# Fitting a nanobody to the UPF0235 protein LA_1736

How can a binder cover greasy side chains when charged ones stand right beside them? Burying a nonpolar surface is favorable, but stripping water from a charge is costly unless a partner takes its place. The UPF0235 protein LA_1736 of Leptospira interrogans poses this problem at a site where phenylalanine, leucine and methionine mingle with lysine, arginine and glutamate.

Target sequence: MKFTVYVKPNSKKVFFRKEEDGVLTIAVREPALEGKANEAVIESISKEMKVPKSKIRILSGQKNKKKIIEIDL

Starting nanobody, 124 residues: EVQLVESGGGLVQPGGSLRLSCAASGFTISDWWMSWVRQAPGKGLEWIGRINLAGNTDYNPSLKSLVTISRDNSKNTLYLQMNSLRAEDTATYYCAKIRYFDSGSNPLDGIDYWGQGTTVTVSS

This is the structural model for those sequences.
């Protein structure tokens, strides 16, 4: 299943949010540098949804705040 | 027209077990985040837990040892298994479709639909 994910890097408030339209907004403490925020986003999805990281793929937007992420459900 | 119909409530003795059902129509239950909530007589709503699209669950920490949420996608039905029931578990139980949630917010926020409820009475 594919999700549109907006990432807020360098956030003091860490959260996982499901929006009304099915978009995910994920705030992480990590910076948008060297894939650190991307790794934290995958960890956030894995923790919140209790899905192994191997089932979570960033399909597009590796360098953008807006990402398309596939989660094998 | 989205409908949620709870059933399986009734009178049960302390220490007993009960499984509640929530039959969903007008949508596919596995495409949504779903929740159970309850309301004891004269009290506010209490969040029990939720089930995500992957079928994984999160619970109110105070209830986690007493309840299990599950679903049967082939029947489009959500379940609440309750064990070791106490008089304080007497309540009307509702299933709900989650429109919105934030992991840092009140889990009752953003719940869109409530069924009519099913009443559980725990008494000797």
């Amino acid at each position: 299943m594919k999700f549109t994910v907006y990432v807020k890097p360098n956030s003091k408030k860490v959260f996982f949010r499901k929006e009304e339209d099915g978009v995910l907004t994920i705030a992480v403490r990590e910076p948008a540098l060297e894939g650190k925020a991307n790794e934290a986003v995958i960890e956030s999805i894995s923790k919140e949804m209790k899905v192994p990281k191997s089932k979570i793929r960033i399909l597009s937007g590796q360098k953008n705040k807006k990402k398309i992420i596939e989660i094998d459900l | 027209e989205v409908q949620l119909v709870e059933s399986g409530g009734g009178l049960v003795q302390p220490g007993g077990s009960l499984r509640l059902s929530c039959a969903a129509s007008g949508f596919t239950i596995s495409d949504w985040w779903m929740s159970w909530v309850r309301q004891a007589p004269g009290k506010g709503l209490e969040w029990i837990g939720r089930i995500n699209l992957a079928g994984n669950t999160d619970y109110n920490p105070s209830l986690k040892s007493l309840v299990t949420i599950s679903r049967d996608n082939s029947k489009n039905t959500l379940y609440l298994q309750m064990n070791s029931l106490r008089a304080e578990d007497t309540a009307t139980y509702y299933c709900a479709k989650i429109r919105y949630f934030d992991s840092g917010s009140n889990p009752l926020d953003g719940i869109d639909y409530w069924g009519q409820g099913t009443t559980v009475t725990v008494s000797s």

All structures and binding outcomes here come from computation, and none has been measured. Numbering is sequential along each chain and follows no antibody scheme.

At the start, the binder's W33 in CDR1 rests against target F16, K18 and M49. CDR2 reaches target E48, M49 and K50, along with a nonpolar patch of M1, F3 and L73. CDR3 runs beside target residues F16 to E20. Each candidate is made from the best design so far and compared with it.

## Candidate 1: R99K

R99K in CDR3 is predicted to be tolerated, with no real change in rank. Lysine keeps arginine's salt bridge to target E20 and its backbone hydrogen bond to target K18, suggesting that either cation serves. The starting design stays.

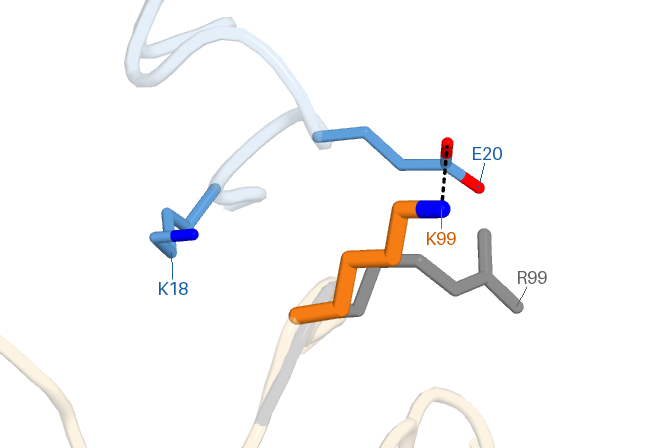
R99K beside target K18 and E20, with the old side chain gray, the new one orange and target residues blue. These views use one predicted model apiece and draw its polar contacts as dashes; the text counts only contacts that most of the models share.

## Candidate 2: R99Q

With R99Q, the design again ranks about the same. The pose shifts and the salt bridge to target E20 disappears, but glutamine still bonds to target K18 through its backbone. The positive charge appears dispensable. The substitution is not kept.

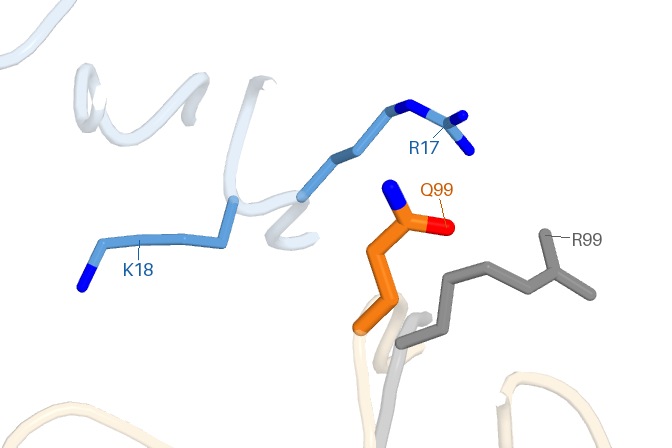
R99Q near target R17 and K18, with the old binder laid onto the new pose.

## Candidate 3: N56D

N56D in CDR2 is predicted to be severely damaging. Asparagine hydrogen-bonds to the backbone of target M49 and K50, whereas the aspartate variant cannot be placed reliably. A negative charge near backbone carbonyls may be unfavorable, though no dependable structure is available to check this.

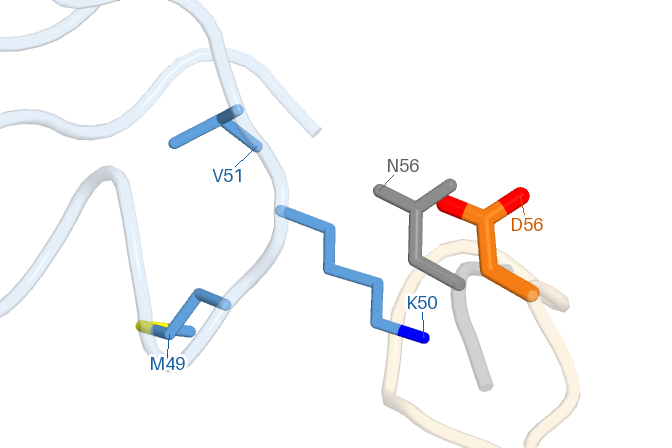
N56D with target M49, K50 and V51.

## Candidate 4: F101I

The predicted effect of F101I in CDR3 is strongly positive. Phenylalanine lies against target F16, K18 and E48 and pairs its backbone with that of K18. In a shifted pose, isoleucine still touches target E48 but pairs with the backbone of F16.

CDR1 adjusts too: binder D31 and W32 now meet target K18, while binder W33 trades that residue for target L24. The smaller, beta-branched side chain plausibly lets the loops settle better along the target strand. This becomes the best design so far.

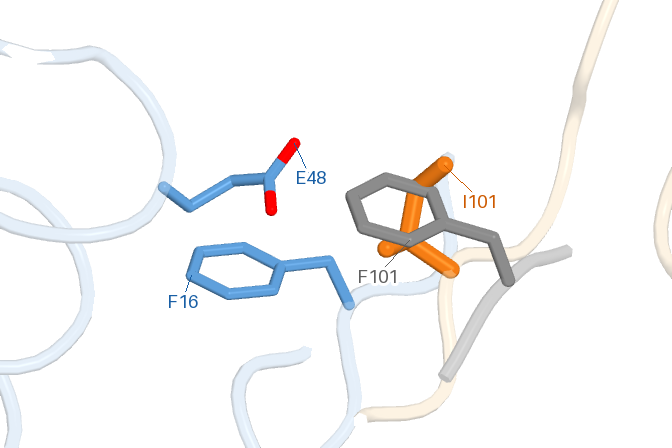
F101I near target F16 and E48, with the old binder laid onto the new pose.

## Candidate 5: D102W

D102W in CDR3 ranks far worse. Aspartate forms a salt bridge with target K13, and with tryptophan no trustworthy complex emerges. The bulky indole may be hard to accommodate beside this target loop, so the lost charge need not be the cause.

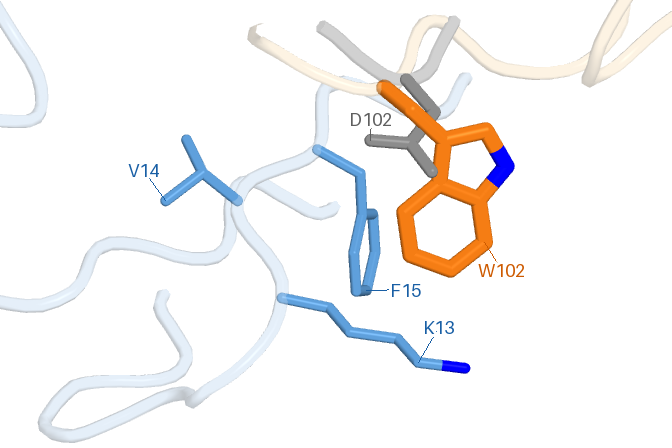
D102W with target K13, V14 and F15.

## Candidate 6: W33F and R99Q

Together, W33F and R99Q have a strongly negative predicted effect. Binder W33 touches target F16, L24, E48 and M49 and hydrogen-bonds to E48. Phenylalanine, smaller and lacking the ring NH, only rests on F16 and E48. Glutamine gives up arginine's salt bridge, which in this pose is to target E19. This pair alone cannot apportion the damage.

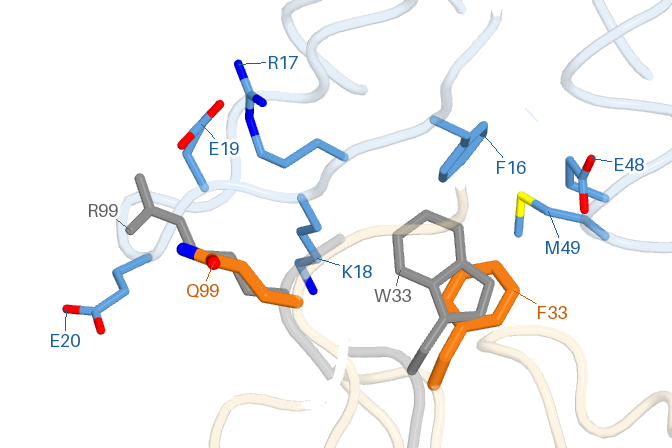
W33F and R99Q with target F16 to E20, E48 and M49.

## Candidate 7: N52L and D102G

Combining N52L in CDR2 with D102G is predicted to be highly damaging. Binder N52 hydrogen-bonds to the backbone of target E48 and M49, which a leucine side chain cannot do. Glycine removes the partner of target K13 and may loosen CDR3. The binder's placement becomes uncertain, and either substitution could be responsible.

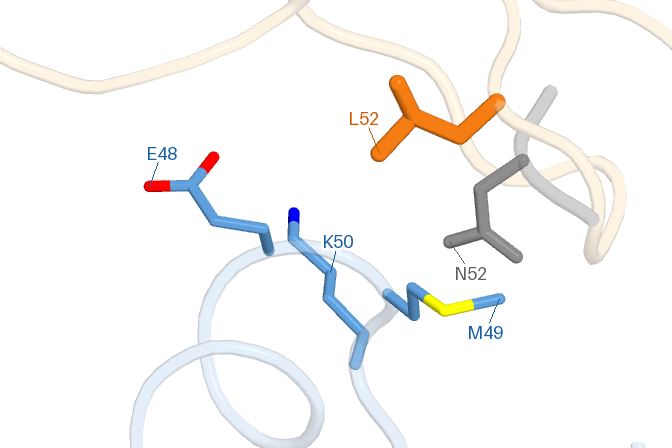
N52L with target E48, M49 and K50.

## Candidate 8: R99Q and I101N

The candidate carrying R99Q and I101N ranks far worse. Before the change, binder R99 and I101 pair with the backbone of target K18 and F16, respectively; afterward, no reliable arrangement is found. Suspicion falls on the polar asparagine, but R99Q was tolerated alone only before F101I shifted the pose.

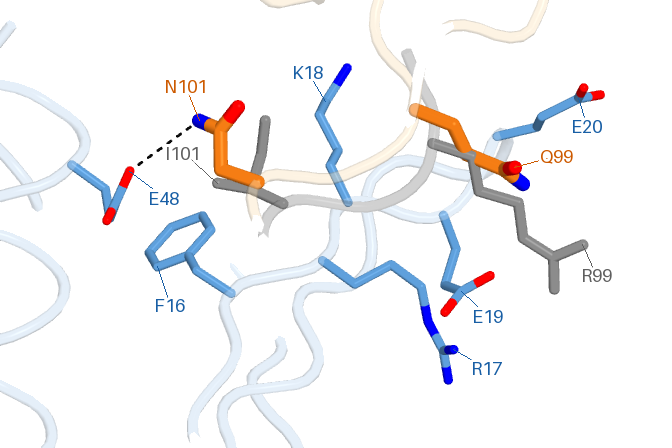
R99Q and I101N with target F16 to E20 and E48.

## Candidate 9: D31W and A54W

D31W in CDR1 with A54W in CDR2 is predicted to be very damaging. Position 31 keeps its backbone bond to target K18. At position 54, alanine touches target M49 and L73, while tryptophan spreads over M1, F3, L24, E48 and M49.

Meanwhile, binder W33 loses its packing against target E48 and M49, and binder R50 loses its salt bridge to E48. The new ring at 54 may crowd its neighbors, although neither substitution is tested alone.

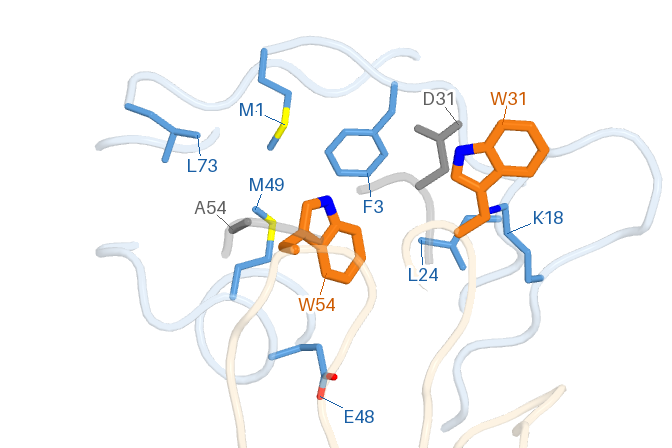
D31W and A54W with target M1, F3, K18, L24, E48, M49 and L73.

## Candidate 10: W33F

On its own, W33F ranks far worse. Of tryptophan's partners, target F16, L24, E48 and M49, phenylalanine retains only M49. This substitution is thus enough for a large loss without R99Q, probably because both the breadth of the indole and its hydrogen bond matter.

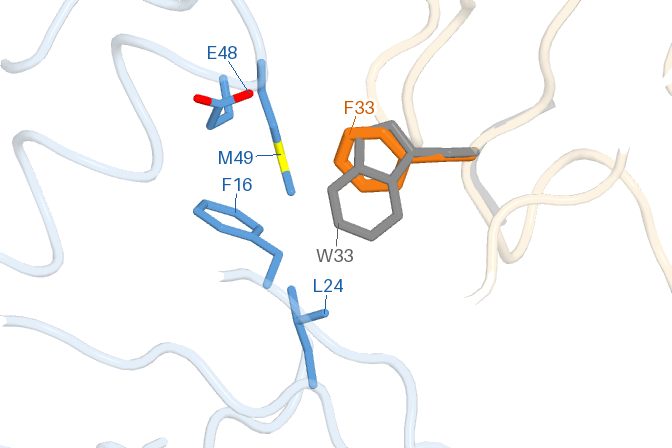
W33F with target F16, L24, E48 and M49.

## Candidate 11: Y100E and D102E

Y100E and D102E, both in CDR3, are predicted to be advantageous together. Glutamate 100 preserves tyrosine's contact with target F15 and R17 and adds a salt bridge to R17. Glutamate 102 lies against target K13 and F15, giving up aspartate's salt bridge to K13.

Glutamate may suit this stretch because its methylenes can cover nonpolar surface while its charge complements nearby cations. Neither substitution can take sole credit, and both join F101I in the best design so far.

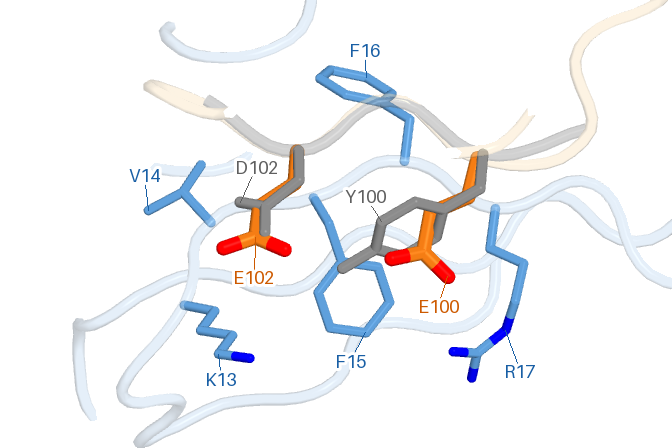
Y100E and D102E along target K13 to R17.

## Candidate 12: N56Q

N56Q leaves the ranking essentially unchanged. Glutamine stays against target K50 but loses asparagine's hydrogen bonds to the backbone of M49 and K50. Those bonds seem expendable here, which points toward charge as the trouble with N56D. Asparagine is retained.

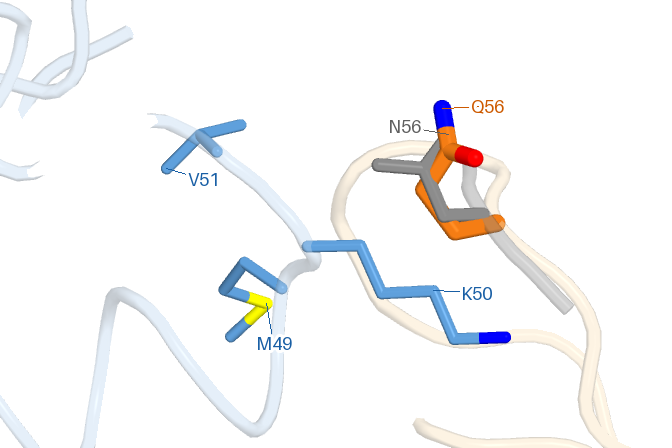
N56Q with target M49, K50 and V51.

## Candidate 13: R99S and E102I

The pairing of R99S and E102I is predicted to be tolerated, without gain. Serine keeps the backbone bond to target K18 while dropping the salt bridge to E19. Isoleucine still touches target F15 but leaves K13. Neither charge looks essential, though opposing effects could cancel. The pair is not carried forward.

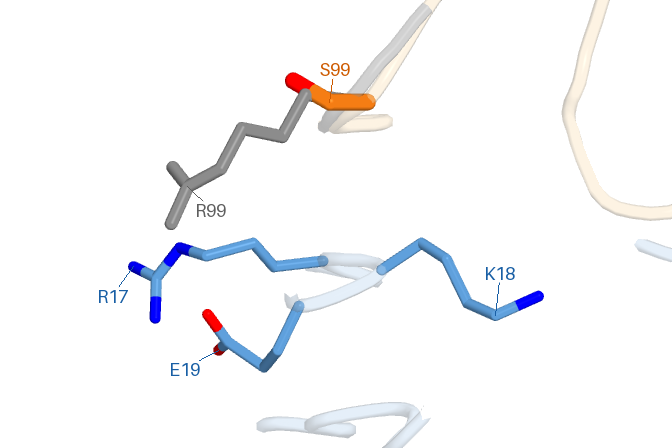
R99S with target R17, K18 and E19.

## Candidate 14: R50N and N56Y

For R50N with N56Y, both in CDR2, the predicted effect is negative. Arginine's salt bridge to target E48 goes, and the shorter asparagine finds no lasting partner. Tyrosine touches target K50 without the former backbone bonds. Since N56Q sheds those bonds harmlessly, R50N or tyrosine's bulk is the likelier cause.

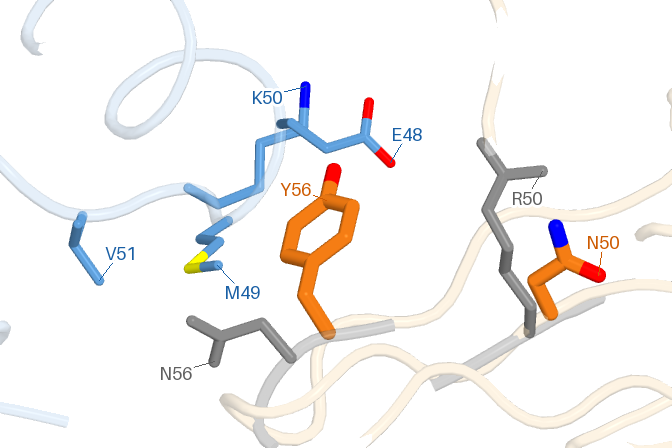
R50N and N56Y with target E48 to V51.

## Candidate 15: A54V

A54V ranks better. Valine keeps alanine's contacts with target M49 and L73 and also reaches F3, while binder L53 gains contact with target L24. A small increase in size seems to fill this nonpolar patch without the crowding suspected for tryptophan. The best design so far now includes A54V.

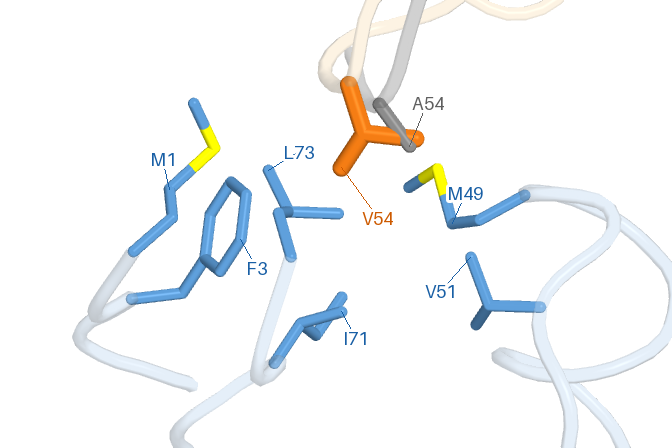
A54V among target M1, F3, M49, V51, I71 and L73.

## Candidate 16: W33K

W33K is predicted to be strongly damaging. Lysine touches target F16 and replaces tryptophan's hydrogen bond to E48 with a salt bridge, but misses L24. Binder D58 and R99 also lose their salt bridges to target K50 and E19. A new charge pair apparently cannot replace the broad ring, and tryptophan stays.

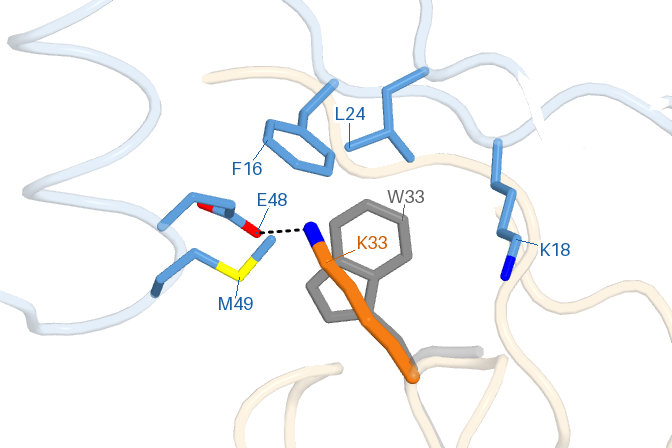
W33K with target F16, K18, L24, E48 and M49.

## The final design

The overall best design carries A54V, Y100E, F101I and D102E. It ranks far better than the start, and its interface is predicted with confidence.

Final sequence: EVQLVESGGGLVQPGGSLRLSCAASGFTISDWWMSWVRQAPGKGLEWIGRINLVGNTDYNPSLKSLVTISRDNSKNTLYLQMNSLRAEDTATYYCAKIREIESGSNPLDGIDYWGQGTTVTVSS

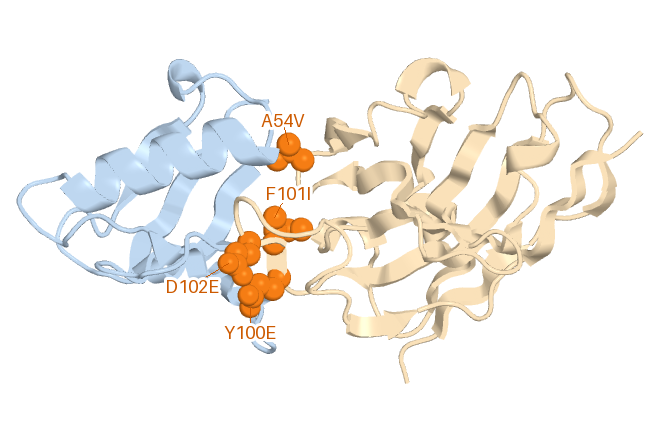
The final complex, with the target pale blue, the binder pale orange and side chains that differ from the start as orange spheres.

## What this target wants from a binder

The predictions favor tryptophan at binder position 33, covering target F16 and L24 while hydrogen-bonding to E48. In CDR2, they favor a modest nonpolar side chain, valine, at 54 against target F3, M49 and L73. Binder R50 and N52 supply polar contacts around target E48 and seem worth keeping, although each is changed only as part of a pair.

In CDR3, they favor isoleucine at 101, with the loop's backbone paired to target V14, F16 and K18. Glutamates at 100 and 102 help jointly, beside target R17 and K13. Position 99 is permissive, probably because its backbone matters more than its side chain.

The predictions argue against phenylalanine or lysine at 33, aspartate at 56 and tryptophan at 102. With less certainty, since these come only in pairs, they also disfavor tryptophan at 54 and asparagine at 101.